Researcher: How does a nanobody grip a surface of strands and loops where charged side chains, greasy patches and exposed backbone lie side by side? That is the problem at this site on a DUF2591 domain-containing protein from Pseudomonadota.

The target is: MAYQLHIERDPSISLDEWRAAILGQASLKEDEHPVTSVNPVTGERISIPGRPGDVAVLVDGEWIKAFSWNQGRASFNAPRNLSAVDPTMAAAMQLAVALSAVIRGDEGEVYPLAG

The starting nanobody is: QVQLVETGGGLVQPGGSLRLSCTASGFTFDDYYMRWVRQAPGKGLEWLSGIFPNNGYATYADSVKGRFTISRDNAKNTLYLQMNSLQPDDTAVYFCAALEVGGSFPYSGPFAMKYWGQGTQVTVSS

Here is the predicted structure of the unmutated complex.
């Protein structure tokens, strides 16, 4: 699995709160369309259904699905550059600030919300 | 074919230092989050440190913060762990591991690539 980061809070983030935070940012939109994953060894294609709270980020004129919400937290794949120059990381930092949340990695470490 | 090869393990006295290296081949090193993980005798895996490819952002487990330093040299496809102030409870097999970053939407990740080395033994004993 790719390394993941999570936008999380205690108390948990409701779906309504998540959606409200998304509406506040022009670079983000909900996107419940399915995503195709391709096995790089076999070429097998899997369609992964969209879920409530799936979110796309605008990157260089294209919408790229980046966040999912599940059971009170949002998750995204860690980008190559963990700074605000990466559109997904910038969005994650802004969402975490708006939601009074932290960004935590799969290993449990906490990431700064600016930089 | 993908390889991660750890070197630099050995026997060291308490308070001593070691520098581990992990040389990668067979994949684009610059696309991967690299990490050090250890396994002490009879215990599970413990994550120690990780480092991201572009800006070299590094994180540490509390148990090693201040004593261990992770670094990477993307030009040499090599990951390092400088270990200082070693104590007997640092005795373990140390693994480097690679996990792809960026890429597919989170729950499409069953095909995300990850790789592990064979490990190098570190023994801290008086």
């Amino acid at each position: 699995m790719a390394y993941q980061l999570h936008i999380e809070r205690d108390p948990s983030i409701s779906l309504d709160e998540w959606r409200a935070a998304i509406l506040g940012q022009a670079s983000l939109k909900e996107d419940e369309h399915p995503v195709t994953s391709v096995n790089p060894v076999t070429g097998e294609r899997i369609s992964i259904p969209g879920r409530p709270g799936d979110v796309a980020v605008l990157v260089d004129g294209e919408w790229i699905k980046a966040f999912s919400w599940n059971q009170g937290r949002a998750s995204f794949n860690a980008p190559r550059n963990l700074s605000a120059v990466d559109p997904t990381m910038a969005a994650a930092m802004q969402l975490a600030v708006a939601l009074s949340a932290v960004i935590r990695g799969d290993e449990g470490e906490v990431y700064p919300l600016a930089g | 074919q993908v390889q991660l090869v750890e070197t630099g393990g050995g026997l060291v006295q308490p308070g001593g230092s070691l520098r581990l290296s992990c040389t990668a081949s067979g994949f684009t090193f610059d696309d991967y989050y690299m990490r050090w993980v250890r396994q002490a005798p009879g215990k599970g895996l413990e994550w120690l440190s990780g480092i991201f490819p572009n800006n070299g952002y590094a994180t540490y487990a509390d148990s090693v913060k201040g004593r261990f330093t992770i670094s990477r040299d993307n030009a040499k496809n090599t990951l390092y762990l400088q270990m200082n102030s070693l104590q007997p409870d640092d005795t373990a097999v140390y693994f480097c591991a690679a996990l792809e970053v960026g890429g597919s939407f989170p729950y499409s990740g069953p095909f995300a690539m990850k790789y592990w080395g064979q490990g190098t033994q570190v023994t801290v004993s008086s």

Modeller: Every structure and binding verdict here comes from prediction, with nothing measured. Numbering is sequential along each chain, without an antibody scheme. Each round alters the best binder so far, the parent.

Researcher: Leu99, in the binder's CDR3, rests against target Ala2 and Tyr3. Does Leu99 to Met bring stronger predicted binding?

Modeller: Yes, stronger binding is predicted, and this becomes the parent. Met99 touches the same residues, while binder Asn55 gains a hydrogen bond to the target's Leu82 backbone. The flexible methionine may fit more comfortably.

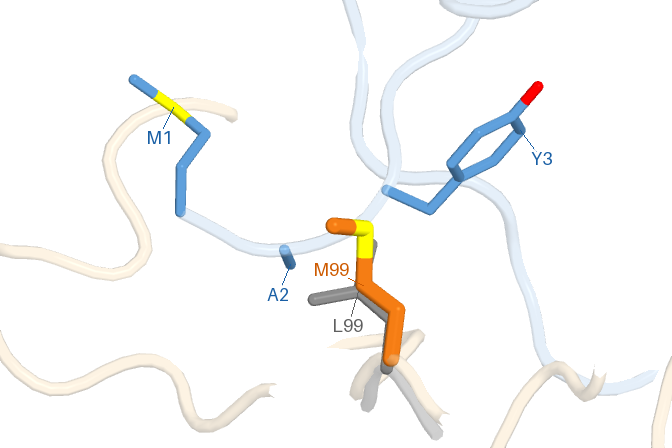
Leu99 to Met beside target Ala2 and Tyr3, with the old side chain gray, the new one orange and the target's residues blue. These views use one predicted model apiece and draw its polar contacts as dashes; the description keeps to bonds found in a majority of the models.

Researcher: Tyr33, in CDR1, also lies against target Tyr3. Tell me whether Tyr33 to Lys leaves binding better or worse.

Modeller: Far worse in the prediction, so the parent stays. The binder cannot be placed reliably, leaving no contacts to interpret. A flexible, charged chain is probably a poor substitute for the phenol ring.

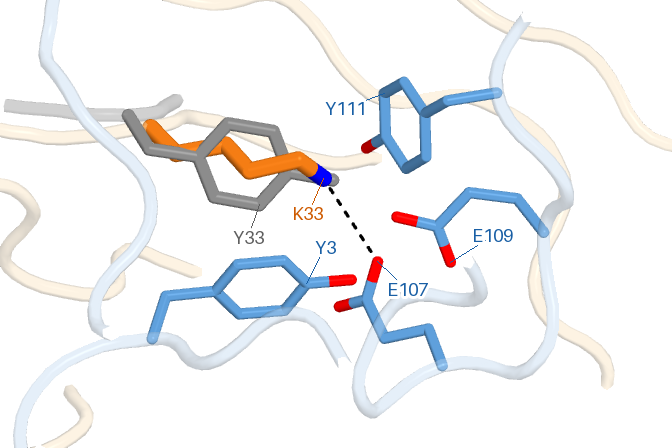
Tyr33 to Lys, with target Tyr3, Glu107, Glu109 and Tyr111.

Researcher: Would Tyr33 to Phe, which still offers target Tyr3 a ring, damage the interface?

Modeller: Yes, predicted binding suffers badly, again without a trustworthy pose, and Tyr33 stays. Only the hydroxyl is missing, which suggests that this position needs a polar tip as well as a ring.

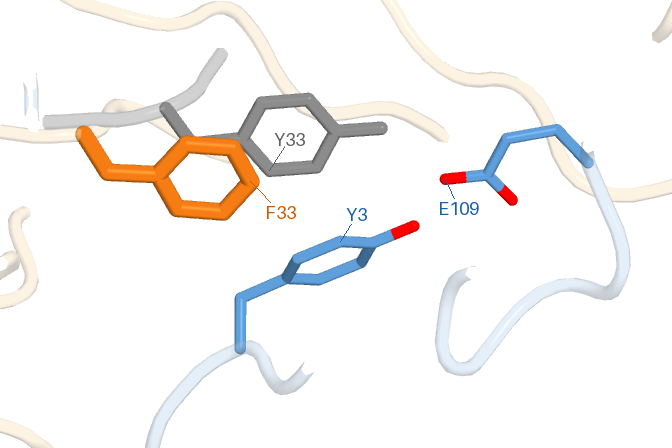
Tyr33 to Phe, with target Tyr3 and Glu109.

Researcher: Phe52 in CDR2 contacts target Tyr3, Ala78, Leu82 and Tyr111, while Tyr107 in CDR3 meets target Ile48. Describe the change in predicted affinity from Phe52 to Leu together with Tyr107 to Phe.

Modeller: Predicted affinity holds about steady, and neither swap is kept. Leu52 only grazes its patch, and Phe107 lies against target Ser37. Binder Tyr33 gains contact with target Glu107, while binder Asn55 loses its bond to target Leu82. Gains and losses may cancel.

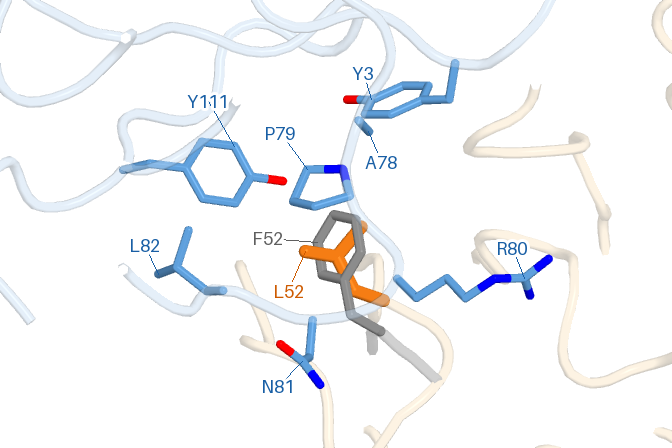
Phe52 to Leu, with target Tyr3, Ala78, Leu82 and Tyr111.

Researcher: Pro106 in CDR3 sits against target Ala66 and Phe76, its backbone hydrogen-bonded to target Gln4. Suppose I claim that Pro106 to Tyr makes a better binder. Agree or disagree?

Modeller: Disagree; it is predicted to bind worse, so proline stays. Tyr106 instead meets target Val35 and Lys65, with a backbone bond to target Ser37. Other contacts disappear, including binder Gly102's bond to target Asn77. Proline's rigid ring probably helps shape the loop.

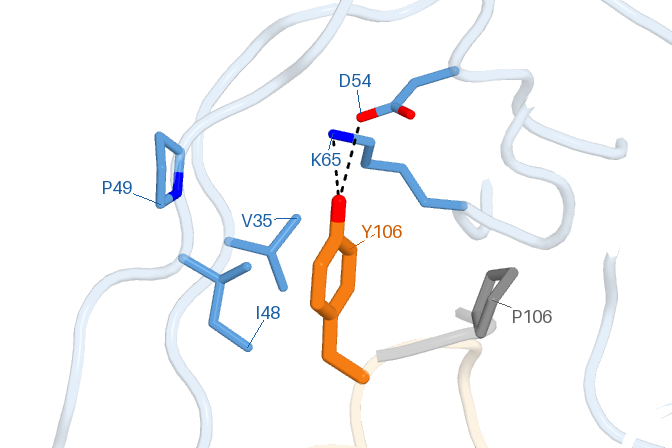
Pro106 to Tyr near target Val35 and Lys65, with the old binder laid onto the new pose.

Researcher: Asn54 in CDR2 touches target Arg80 and Asn81 and bonds with that arginine backbone to backbone. Does Asn54 to Asp strengthen binding?

Modeller: Yes, far stronger binding is predicted, making this the parent. Binder Asp54 keeps those contacts and adds a salt bridge to target Arg80, while binder Phe105 gains a backbone bond with target Lys65. Charge pairing is a tempting explanation, but this comparison cannot separate gaining an acid from losing the asparagine.

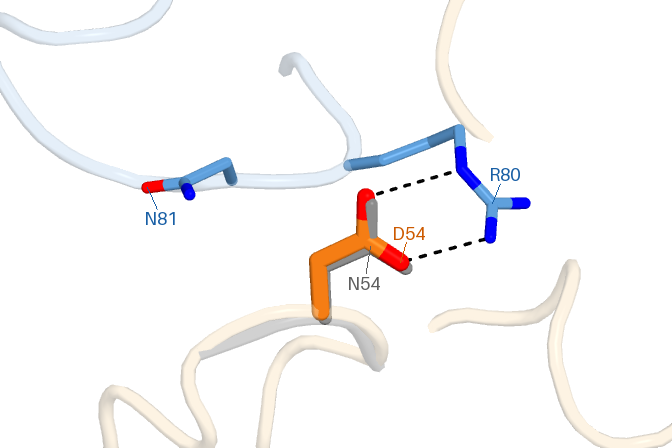
Asn54 to Asp, with target Arg80 and Asn81.

Researcher: Its neighbour Asn55 nestles against target Asn81 and Leu82, hydrogen-bonding to the former and to the latter's backbone. Is binding better or worse with Asn55 to Gln?

Modeller: Worse, as modelled, so Asn55 remains. Gln55 loses those bonds and merely brushes target Asn81. The extra methylene probably carries the amide past its partners.

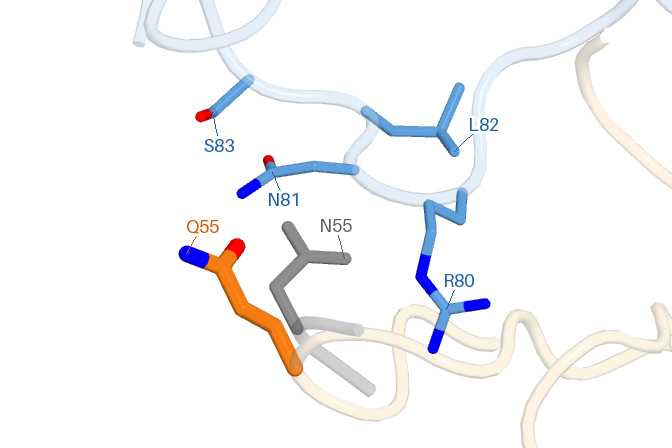
Asn55 to Gln, with target Asn81 and Leu82.

Researcher: Ser108 in CDR3 touches target Met1 and hydrogen-bonds to target Gln4. Can you tell me whether Ser108 to Tyr damages the interface?

Modeller: No, binding is expected to hold, though the swap is not carried forward. Tyr108 gives up those contacts and only skims target Ile48, suggesting that the serine's interactions contribute little.

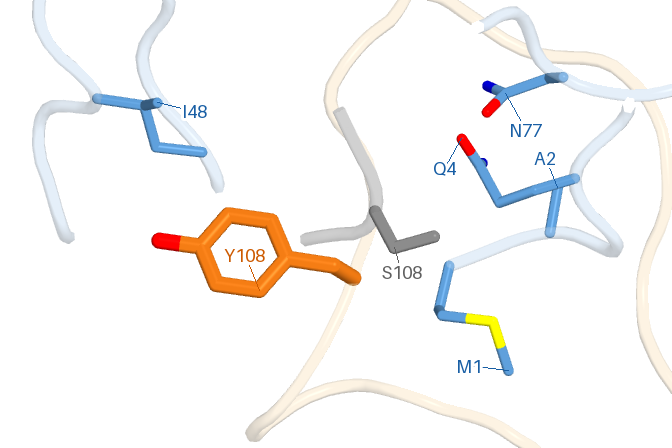
Ser108 to Tyr, with target Met1, Gln4 and Ile48.

Researcher: In CDR3, Met99 contacts target Ala2 and Tyr3, and Phe111 covers target Ser37 through Pro40 and Ile46. What happens to predicted affinity with Met99 to Ile plus Phe111 to Gly?

Modeller: Predicted affinity rises, and both swaps enter the parent. Ile99 keeps the same partners, while Gly111 leaves the ring's patch and scarcely reaches target Met1. Binder Arg35 gains packing against target Glu107. Branched isoleucine may fit better, or glycine may relax the loop, but neither swap can be credited alone.

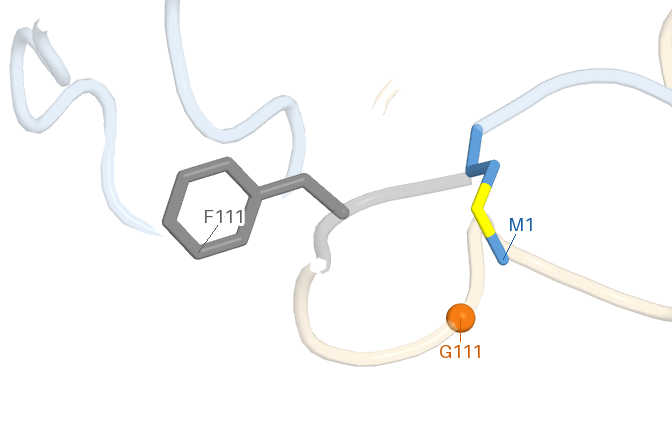
Phe111 to Gly near target Met1, with the old binder laid onto the new pose.

Researcher: In this parent, Tyr33 rests on target Tyr3 and hydrogen-bonds to target Glu107. My claim is that Tyr33 to Arg binds better. Do you agree?

Modeller: I disagree; it is predicted to bind far worse and is dropped. Arg33 still meets target Tyr3 and forms salt bridges with target Glu107 and Glu109, although binder Val101 loses target Ala78 and binder Ala112 loses target Met1. The contacts hardly explain so large a fall. With lysine and phenylalanine also faring badly, the position seems to need tyrosine's particular shape and polarity.

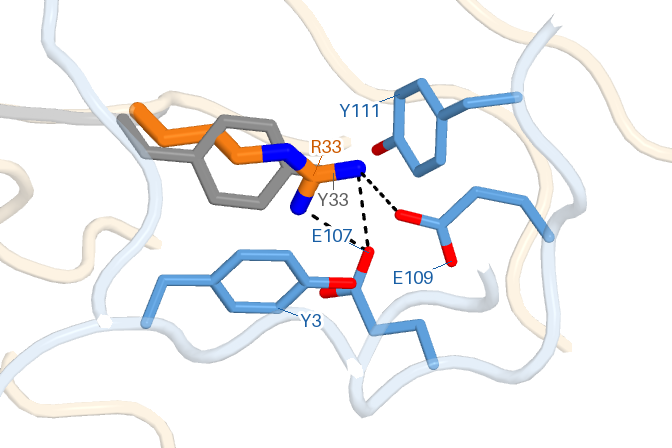
Tyr33 to Arg, with target Tyr3, Glu107 and Glu109.

Researcher: In CDR1, Asp31 forms a salt bridge with target Arg80, and Arg35 with target Glu107. Does Asp31 to Asn combined with Arg35 to Tyr give stronger binding?

Modeller: No, predicted binding weakens greatly, and the parent stands. The binder adopts a different pose, where Asn31 has no stable partner and Tyr35 hydrogen-bonds to target Ser37 and touches target Ile48. The charge pairs may orient the binder, though their separate roles are unresolved.

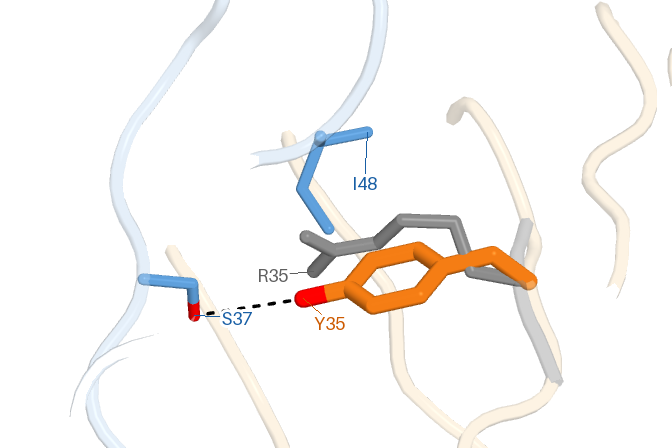
Arg35 to Tyr near target Ser37 and Ile48, with the old binder laid onto the new pose.

Researcher: Binder Tyr107 leans on target Ile48. Tell me whether Tyr107 to Arg leaves binding better or worse.

Modeller: Neither; computed binding looks about equal, so tyrosine stays. Arg107 bonds to the target's Pro49 backbone, touches its Arg51 and forms a salt bridge with its Asp54. Binder Arg35 loses packing against target Glu107. The new polar contacts may only repay the cost of shedding water and losing packing.

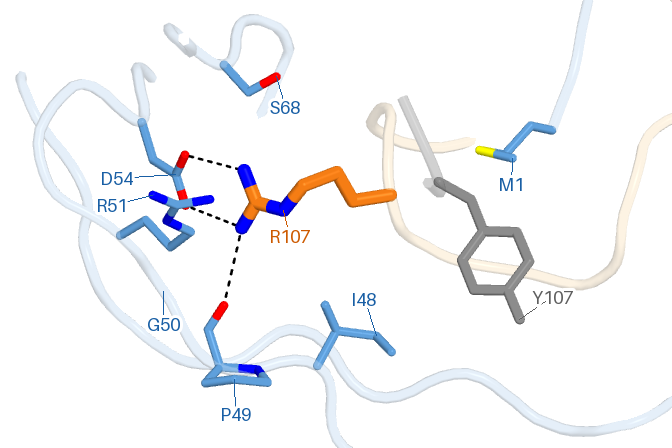
Tyr107 to Arg, with target Ile48, Pro49, Arg51 and Asp54.

Researcher: Binder Asp54 pairs with target Arg80, and binder Asn55 bonds to target Asn81 and Leu82. Would Asp54 to Gly with Asn55 to Asp harm the interface?

Modeller: Yes, binding is expected to suffer, and neither is kept. Gly54 retains only the backbone bond to target Arg80. Asp55 still bonds to target Leu82 but no longer packs against it, and now uses its own backbone to bond to target Asn81. From this round alone, either swap could be responsible.

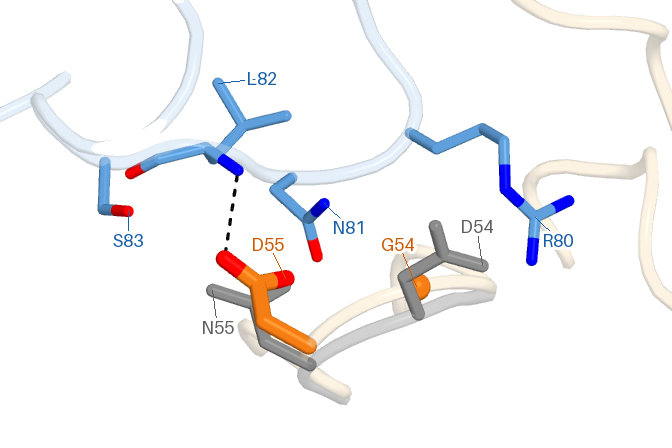
Asp54 to Gly and Asn55 to Asp, with target Arg80, Asn81 and Leu82.

Researcher: Binder Phe52 now sits against target Ala78, Leu82 and Tyr111. Describe the effect of Phe52 to Tyr together with Asp54 to Gly, beside target Arg80.

Modeller: Predicted affinity stays about level, and the parent is unchanged. Tyr52 keeps the packing and adds a hydrogen bond to target Tyr111, while Gly54 loses the salt bridge. Either these offset each other or neither matters much.

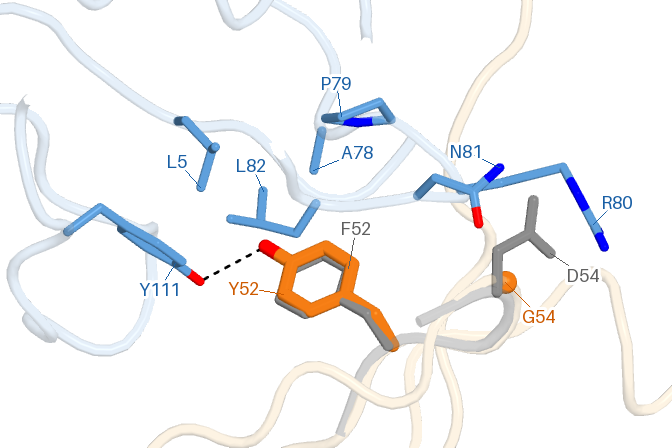
Phe52 to Tyr and Asp54 to Gly, with target Ala78, Arg80, Leu82 and Tyr111.

Researcher: Val101 in CDR3 lies along target Ala78, Pro79 and Arg80, and binder Tyr33 still meets target Tyr3 and Glu107. I claim that Tyr33 to Gly with Val101 to Met binds better. Agree or disagree?

Modeller: Disagree; modelled binding is far worse, and both are discarded. No dependable pose emerges. Losing Tyr33 could suffice, given its other replacements, so Met101 cannot be judged.

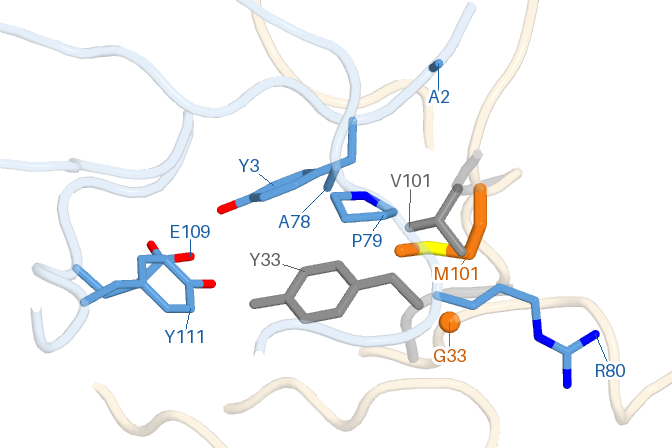
Tyr33 to Gly and Val101 to Met, with target Tyr3, Ala78, Pro79 and Arg80.

Researcher: Does Asp54 to Gly alone, removing the side chain that meets target Arg80 and Asn81, bring stronger binding?

Modeller: No; predicted binding roughly matches the parent, which stays. The backbone bond to target Arg80 survives without the salt bridge, so that bridge seems dispensable, and the contacts leave aspartate's large advantage over asparagine unexplained. This also suggests that Tyr52 is neutral and that Asp55 drives the loss when paired with Gly54.

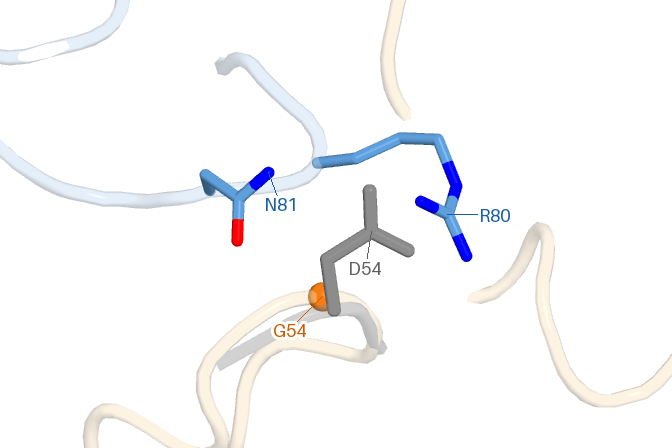
Asp54 to Gly, with target Arg80 and Asn81.

Researcher: Which design ranks highest overall?

Modeller: The one carrying Asp54, Ile99 and Gly111. It is predicted to bind far better than the start, with a confidently modelled interface.

Its sequence is: QVQLVETGGGLVQPGGSLRLSCTASGFTFDDYYMRWVRQAPGKGLEWLSGIFPDNGYATYADSVKGRFTISRDNAKNTLYLQMNSLQPDDTAVYFCAAIEVGGSFPYSGPGAMKYWGQGTQVTVSS

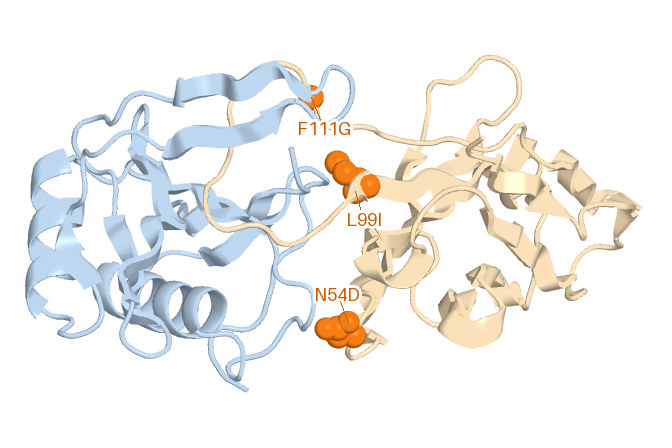
The whole final complex, with the target pale blue, the binder pale orange and the side chains that differ from the start as orange spheres.

Researcher: What does this target want from a binder?

Modeller: The predictions most clearly favor tyrosine at binder position 33, against target Tyr3 and Glu107. They also favor keeping binder Asp31 and Arg35 opposite target Arg80 and Glu107, a short neutral amide at binder position 55, and proline at 106. Backbone bonds from binder Glu100, Gly102 and Asp54 fasten onto target Tyr3, Ala78 and Arg80.

Within the binder, position 54 takes aspartate or glycine in preference to asparagine. Position 99 suits a hydrophobic chain, best as isoleucine alongside Gly111, while 52, 107 and 108 tolerate the swaps tried. The predictions argue against replacing Tyr33, removing the CDR1 charge pairs together, lengthening or probably charging Asn55, and putting a bulky aromatic at 106. An added salt bridge alone is no assurance of better predicted binding.